Designing a minibinder against a class A sortase

Class A sortases are bacterial enzymes that anchor surface proteins to the cell wall. The target here, possibly a single domain of one, has this sequence: ATYFYEDAEMGKGNYILAGHNMEVPGVLFSDIQKLSLGEVMDLISNDSIYRYQVTRKFIVPDYFKLINGVPEENSFLSLPKKGEKPLLTLFTCVYTAQGKERYVVQGELQQQLVNQ

The starting design is a 93-residue minibinder: QLVLLLYRSKDGGKGPYQFQVYDKNGVLIPSTKSLKKFFEEEEEEEELSEESVALNNAKAALKYFKTNKKFNFSPLVRKYIIDELEEGVKELQ

Predicted structure:
């Protein structure tokens, strides 16, 4: 299941993947920190390709706030608002002067290629 | 089966991309141990040249997708993945 929205669908909403690097920190999600704005992330299923473009990168605390069971506005967990593109969110654990935090990379859907 | 490709442009990331495969639950496939095995089999680059690491990662991913007979990707998607990896290897050489 995806993180937080366990029934998330690729190409819709906010598709969230947590990449833990406890086993192999340099291989798993260490490279998401090196992505630049405008670079591409392809989410690929058996028969479909969803291409996202990086639009945001930021660090958040190792927790999040819910208001009435819903992520607060502008959270990394927030669903896109009306007129906004579907999102792909990747995050991993990082250690800063503030302790354990999350490095987040978020992209907006640019195109979808569906196999016949 | 689920695959995530991360692209890095030459200008922003010093190489074409890392190639990482995730299942439906967001868990890495192949395991980290399998990727390390690929690197060890090709390891003249243990001294961690950045260009050599990026090239070895791309080659390992390409080898994985060319030889894995248990995949259920459509022919179109499989070709897409292999073509992207081959271009990445070409750009790193």
């Amino acid at each position: 299941a995806t993180y937080f929205y366990e029934d998330a669908e690729m190409g819709k909403g906010n598709y969230i993947l947590a990449g833990h690097n406890m086993e192999v920190p340099g291989v798993l999600f260490s490279d998401i920190q090196k992505l630049s704005l405008g670079e591409v992330m392809d989410l690929i299923s058996n028969d479909s390709i969803y291409r996202y473009q990086v639009t945001r990168k930021f660090i958040v605390p190792d927790y999040f706030k819910l208001i009435n069971g819903v992520p607060e506005e502008n959270s990394f967990l927030s669903l896109p608002k009306k007129g906004e593109k579907p999102l792909l969110t990747l995050f991993t654990c990082v250690y800063t002067a503030q302790g354990k935090e999350r490095y987040v990379v978020q992209g907006e859907l640019q195109q979808q290629l569906v196999n016949q | 089966q689920l695959v995530l490709l991360l692209y890095r442009s030459k200008d922003g990331g010093k190489g074409p991309y890392q190639f990482q495969v995730y299942d439906k639950n967001g868990v890495l496939i192949p395991s980290t141990k399998s990727l390390k095995k690929f690197f060890e089999e090709e390891e003249e680059e243990e001294e961690l040249s950045e260009e050599s690491v990026a090239l070895n990662n791309a080659k390992a991913a390409l080898k994985y997708f060319k030889t894995n007979k248990k995949f259920n990707f459509s022919p179109l998607v499989r070709k897409y993945i292999i073509d992207e990896l081959e271009e990445g290897v070409k750009e790193l050489q």

The site centres on the target strand running from Glu39 to Ser45 and the turn after it. The binder's first strand pairs with it, while the binder's third helix lies over target Asp42, Ile44 and Ile49. All structures and changes in binding described here come from computational prediction, with nothing measured at the bench. Each design mutates the best binder so far, the incumbent, and is compared with it.

1. Leu6 to Met with Arg8 to Ile scores below the starting design. Leu6 packs against target Met41, whereas the methionine makes a backbone hydrogen bond to target Asp42. Position 8 only grazes the target either way. Lost packing may be the cost.

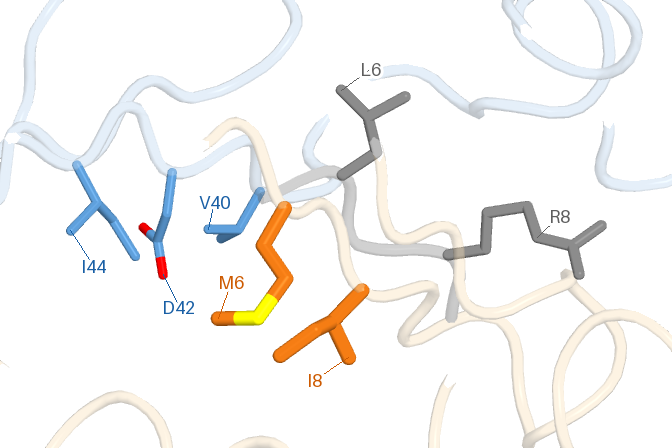
Leu6 to Met and Arg8 to Ile beside target Val40, Asp42 and Ile44, with old side chains gray, new ones orange and target residues blue. Throughout, dashed lines are the polar contacts of just the one model drawn; only those that persist from model to model count as bonds in the text.

2. Gln20 to Glu with Lys24 to Glu is predicted to be beneficial, and this design becomes the incumbent. Gln20 packs on target Leu28 and hydrogen-bonds to its backbone, and Lys24 brushes target Ala1. Neither glutamate keeps a steady contact, so the contacts do not explain the gain.

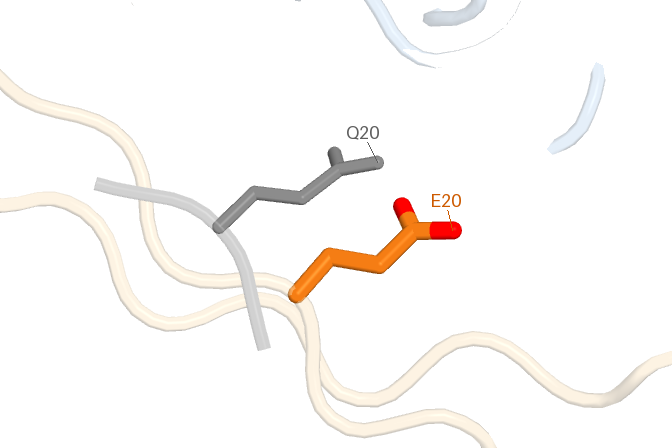
Gln20 to Glu, with no target residue near enough to draw.

3. Leu5 to Phe, Asp23 to Leu and Glu84 to Asn make predicted binding far weaker. Leu5 pairs its backbone with target Asp42 and packs on Ile44. In a shifted pose, the phenylalanine instead meets target Leu17, Phe29 and Leu43. Asn84 loses the salt bridge to target Arg51, and position 23 stays out of contact. The new hydrophobic packing apparently cannot offset the disturbed strand pairing.

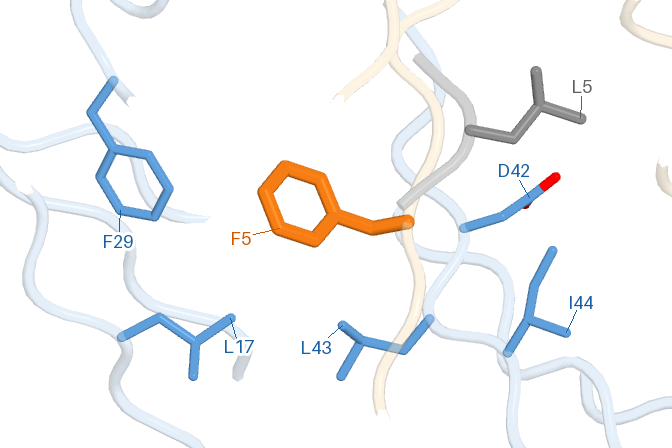
Leu5 to Phe among target Leu17, Phe29, Asp42, Leu43 and Ile44.

4. With Arg8 to Gln, Gly12 to Glu and Tyr80 to Glu, the modelled interface deteriorates sharply, and no reliable pose emerges. In the incumbent, Arg8 rests on target Lys34 and Leu35, and Gly12 is peripheral. Tyr80 hydrogen-bonds to target Asp42 and Arg51 while covering Ile44 and Ile49. Glutamate there would remove the ring and bring negative charge near Asp42, making it the likeliest culprit.

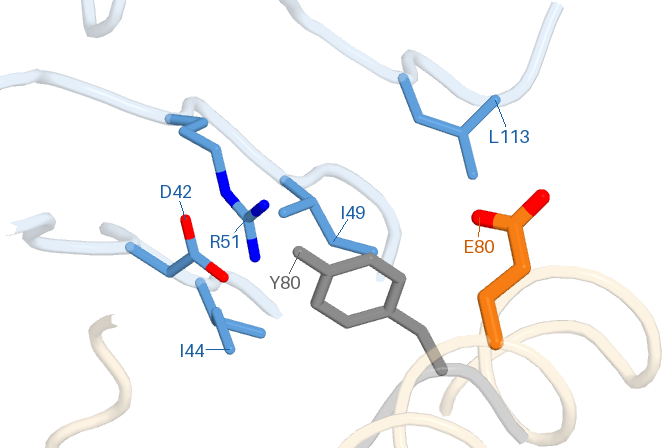
Tyr80 to Glu, laid onto the earlier pose, with target Asp42, Ile44, Ile49, Arg51 and Leu113.

5. Leu5 to Ile with Tyr80 to Val ranks far worse, and the binder cannot be placed with confidence. Both original residues pack on target Ile44. The replacements are hydrophobic too, but valine lacks tyrosine's reach and hydroxyl, and isoleucine branches closer to the backbone than leucine. Hydrophobicity alone seems insufficient.

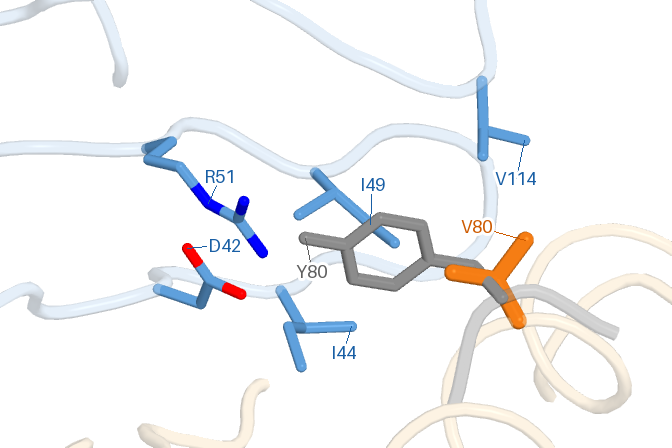
Tyr80 to Val with target Asp42, Ile44, Ile49, Arg51 and Val114.

6. Tyr7 to Glu, Asp23 to Pro and Leu28 to Asn are predicted to be strongly deleterious. Tyr7 pairs with the backbone of target Val40, packs on Val40 and Asp42, and hydrogen-bonds to Asp42 and Arg51. Glutamate keeps none of this as the pose moves, plausibly because it suits an acidic strand poorly. The other two positions have little or no target contact.

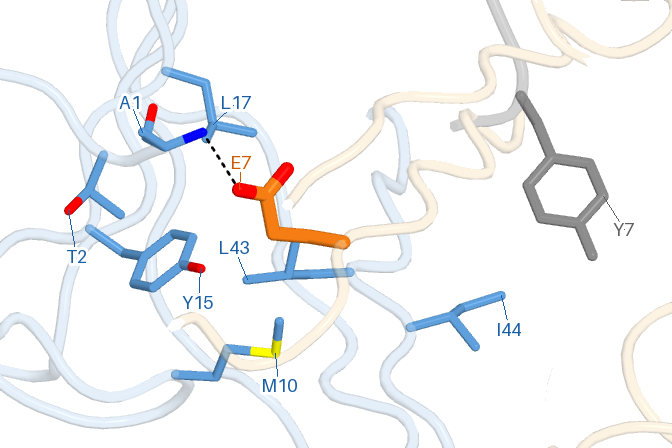
Tyr7 to Glu in the new pose, with target residues including Met10, Tyr15, Leu17, Leu43 and Ile44.

7. Gly12 to Arg with Tyr80 to Phe scores below the incumbent. Phenylalanine still packs on target Asp42, Ile44 and Ile49 but cannot hydrogen-bond to Asp42 or Arg51. Arg12 finds no steady partner. This suggests the hydroxyl matters, although the second mutation and a pose shift blur the comparison.

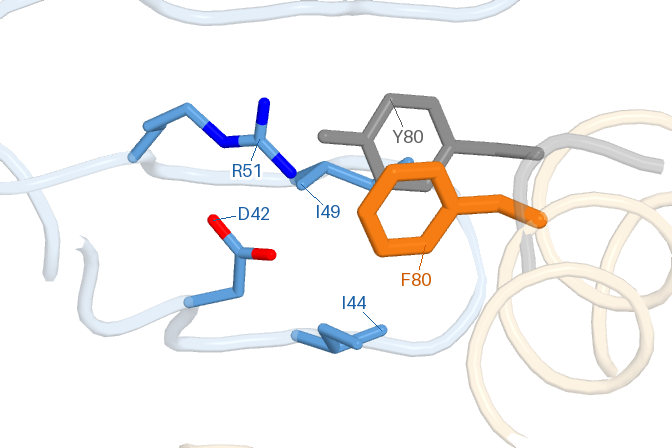
Tyr80 to Phe facing target Asp42, Ile44, Ile49 and Arg51.

8. Val3 to Leu, Leu4 to Met and Val77 to Glu rank far worse, leaving no trustworthy pose. In the incumbent, Val3 pairs with target Ile44, Leu4 packs on Leu43, and Val77 nestles against the target stretch from Asn46 to Ile49. Glutamate at 77 could be repelled by target Asp47, though the strand mutations may share the blame.

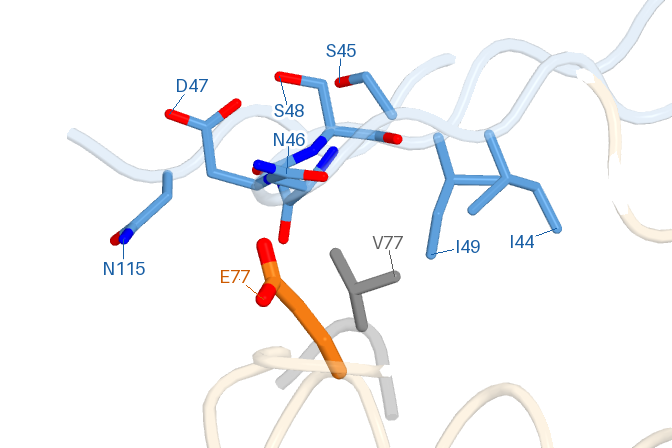
Val77 to Glu, laid onto the earlier pose, with target Ile44 through Ile49 and Asn115.

9. Tyr7 to Ile, Tyr22 to Asn and Lys36 to Arg weaken predicted binding. Isoleucine trades the tyrosine's hydrogen bonds for packing on target Leu28, Leu35 and Met41. Asn22 loses its hold on target Leu28, and position 36 remains out of contact. The strand also slips in register, so binder Leu4 replaces Val3 as the backbone partner of target Ile44.

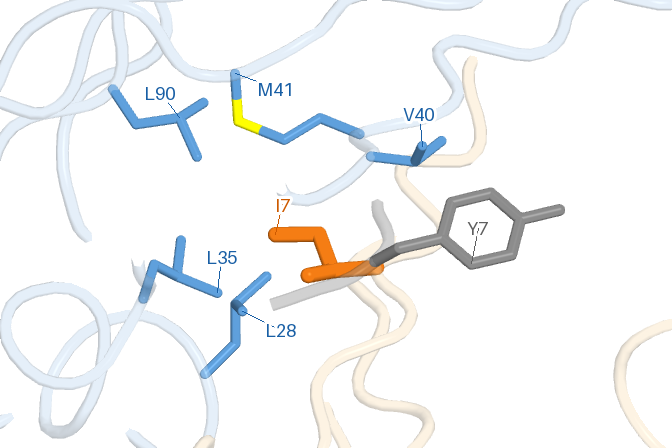
Tyr7 to Ile in the new pose, with target Leu28, Leu35, Val40, Met41 and Leu90.

10. Leu5 to Asn with Arg8 to Gly scores far below the incumbent and yields no dependable pose. The mutations remove side chains that pack on target Ile44, Lys34 and Leu35. Asparagine and glycine are also poor strand formers, so the binder's pairing edge itself may suffer.

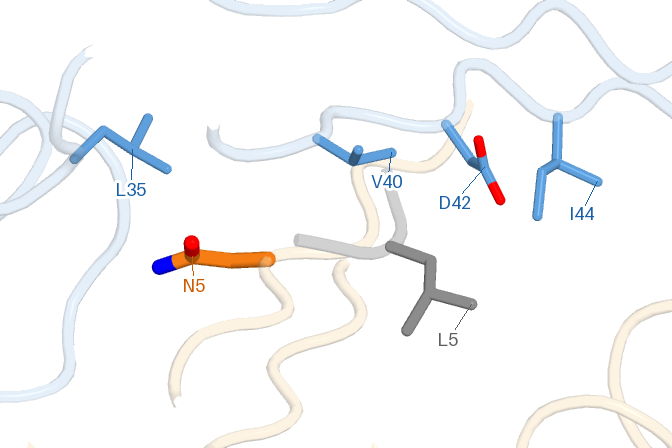
Leu5 to Asn, laid onto the earlier pose, with target Leu35, Val40, Asp42 and Ile44.

11. Under Leu4 to Lys and Arg8 to Lys, the modelled interface deteriorates badly. Lys8 keeps the arginine's packing on target Lys34 and Leu35. Lys4 still touches target Leu43 and adds Leu17, but placing a charge among leucines is probably costly. The pose shifts, and binder Tyr7 loses its pairing with target Val40.

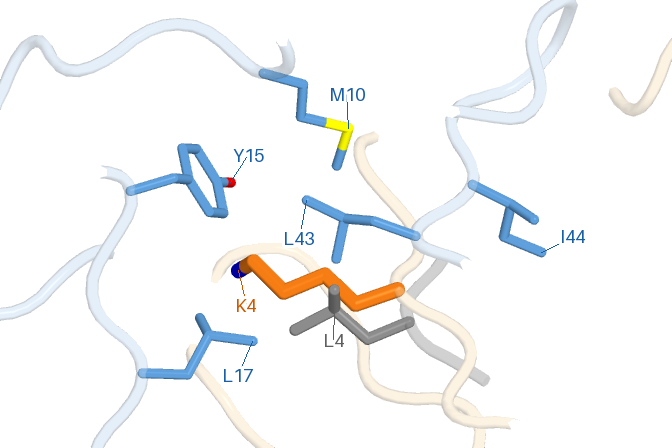
Leu4 to Lys in the new pose, with target Met10, Tyr15, Leu17, Leu43 and Ile44.

12. Tyr22 to Met, Phe73 to Tyr and Val77 to Ile are predicted to be deleterious. Tyr73 preserves the packing on target Ser45 and Asn46, but Ile77 loses touch with Asn46. Met22 gives up target Leu28 and only skims Phe29. Several small losses in a shifted pose may add up.

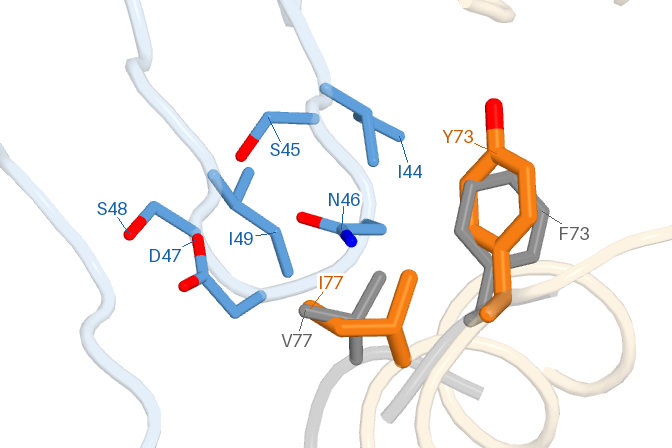
Val77 to Ile and Phe73 to Tyr along target Ile44 through Ile49.

13. Ser9 to Asp with Leu76 to Met is predicted to be neutral, so the incumbent stays. Position 9 exchanges hydrogen bonds to target Glu39 for backbone pairing with Val40. Met76 reaches target Val114 and Asn115, where leucine has no steady contact. As the pose shifts, binder Tyr22 loses target Leu28, and gains and losses appear to cancel.

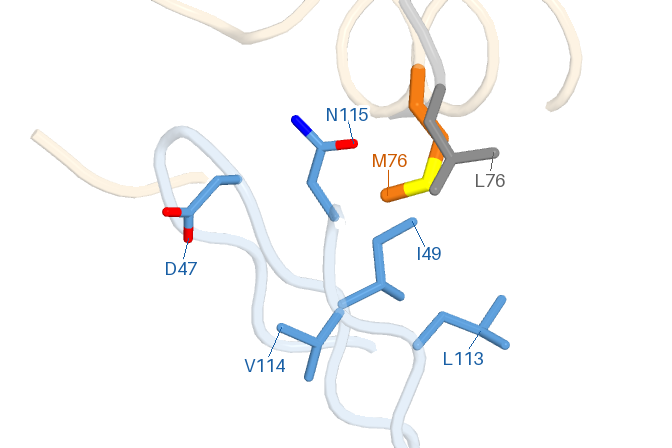
Leu76 to Met near target Asp47, Ile49, Leu113, Val114 and Asn115.

14. Leu28 to Ile with Glu84 to Trp ranks worse. Binder position 28 goes from grazing target Gly26 to packing on the target's own Leu28. Tryptophan forfeits the salt bridge to target Arg51 and hardly reaches Asp42. The strand register slips again, making the cause hard to assign.

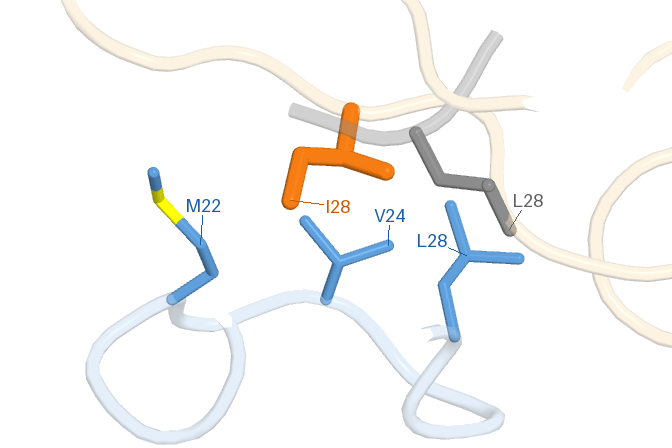
Binder Leu28 to Ile in the new pose, with target Met22, Val24 and Leu28.

15. For Leu5 to Val, Leu76 to Arg and Glu84 to Ala, predicted binding is weaker. Valine loses the pairing with target Asp42 and the packing on Ile44, perhaps because its shorter, branched shape fits poorly. Arg76 merely brushes target Gln116, and Ala84 cannot bridge to Arg51.

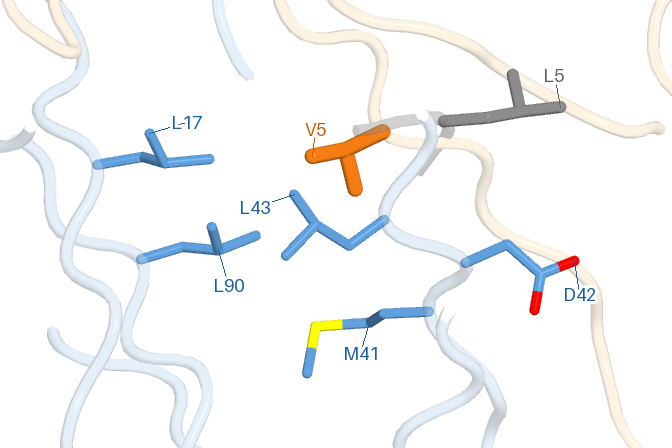
Leu5 to Val in the new pose, with target Leu17, Met41, Asp42, Leu43 and Leu90.

16. Tyr7 to Phe, Asp23 to Glu and Val77 to Tyr score far below the incumbent. Phe7 loses the tyrosine's hydrogen bonds and moves onto target Leu35 and Met41, while position 23 again touches nothing. Tyr77 hydrogen-bonds to the backbone of target Ser45 and Ser48 and reaches Val114 and Asn115. Despite those new contacts, its bulk may help displace the binder.

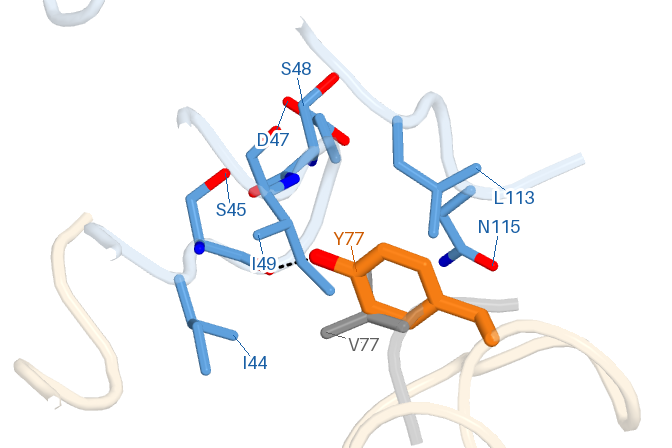
Val77 to Tyr with target residues including Ser45, Asp47, Ser48, Ile49 and Asn115.

17. Val3 to Lys with Tyr80 to Trp leaves predicted binding much weaker. Lys3 leaves target Ile44 for Met10. Tryptophan reaches target Leu113 and still packs on Asp42 and Ile49, but loses Ile44 and both hydrogen bonds. The larger ring seems a poorer match for this mixed polar and hydrophobic patch.

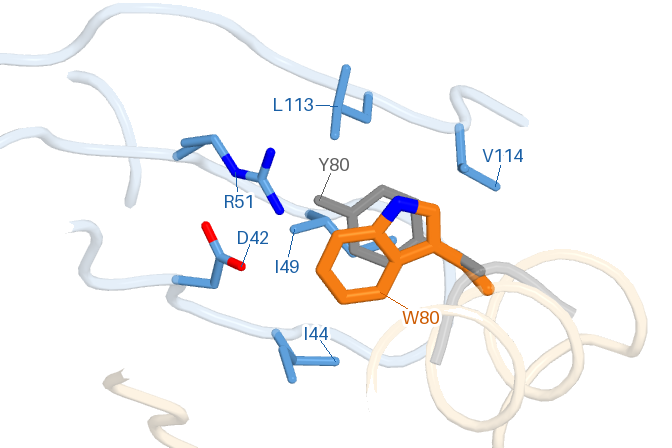
Tyr80 to Trp with target Asp42, Ile44, Ile49, Arg51, Leu113 and Val114.

18. With Gly12 to Ser, Ser74 to Gln and Glu84 to Arg, the modelled interface improves, giving a new incumbent. Gln74 keeps the backbone pairing with target Asn46 and the packing on Asp47, and trades another hydrogen bond to Asn46 for packing against it. Ser12 has no steady contact. Arg84 replaces the salt bridge with a like charge near target Arg51, so that bridge appears dispensable. Binder Leu4 now pairs with target Ile44, but that slip also occurs in lower-ranked designs, and the contacts single out no cause for the gain.

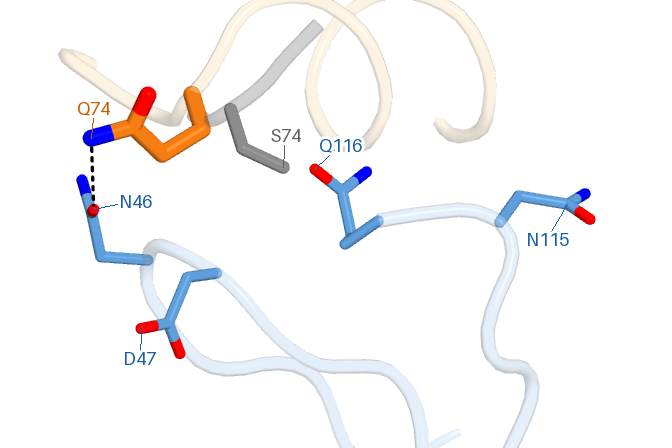
Ser74 to Gln with target Asn46, Asp47, Asn115 and Gln116.

19. Leu5 to Asn with Arg8 to Gly, applied to this new incumbent, ranks far worse. Here Leu5 packs on target Leu90, and Arg8 only grazes Leu35. Asn5 loses that packing, Gly8 just skims target Glu39, and binder Leu4 and Leu6 lose their backbone pairing with the target. This pair of mutations seems to undermine the strand in either register.

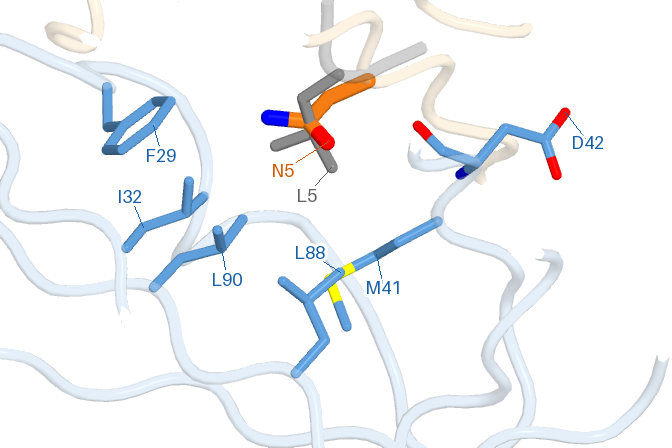
Leu5 to Asn with target Phe29, Ile32, Met41, Asp42, Leu88 and Leu90.

The best overall is design 18, which ranks far better than the start and has a confidently predicted interface. It carries Gln20 to Glu and Lys24 to Glu from design 2, plus Gly12 to Ser, Ser74 to Gln and Glu84 to Arg: QLVLLLYRSKDSGKGPYQFEVYDENGVLIPSTKSLKKFFEEEEEEEELSEESVALNNAKAALKYFKTNKKFNFQPLVRKYIIDRLEEGVKELQ

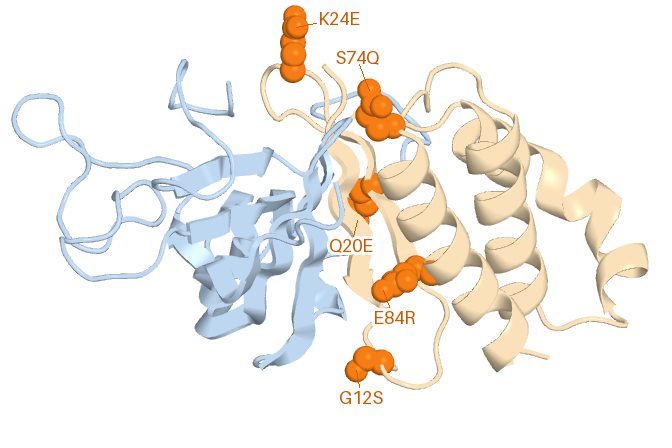
The final complex, with the target pale blue, the binder pale orange and side chains that differ from the start as orange spheres.

What does this target want? The predictions favor a largely hydrophobic binder strand paired along its Asp42 to Ile44 edge. In the final model, binder Leu4 and Leu6 supply the backbone bonds and cover target Ile44. Binder Val3 packs on target Met10 and Leu43, Leu5 on Leu90, and Tyr7 on Leu35 and Met41. Binder Glu20, Tyr22 and Leu28 extend the interface toward target Leu17 to Gly19, Ser30 and Asp31.

Across the strand, the predictions favor tyrosine at binder position 80, with its ring on target Ile44 and Ile49 and its hydroxyl available to Asp42 and Arg51. They also favor a compact valine at 77, with Phe73 and Gln74 holding the turn around target Asn46.

They disfavor charged residues at binder positions 3, 4 and 7, poor strand formers at 5 and 8, and glutamate or extra bulk at 77. Every design that replaces Leu5, Tyr7, Val77 or Tyr80 ranks worse, even with a similar residue. Because mutations always come in groups, these preferences remain inferences from recurring patterns.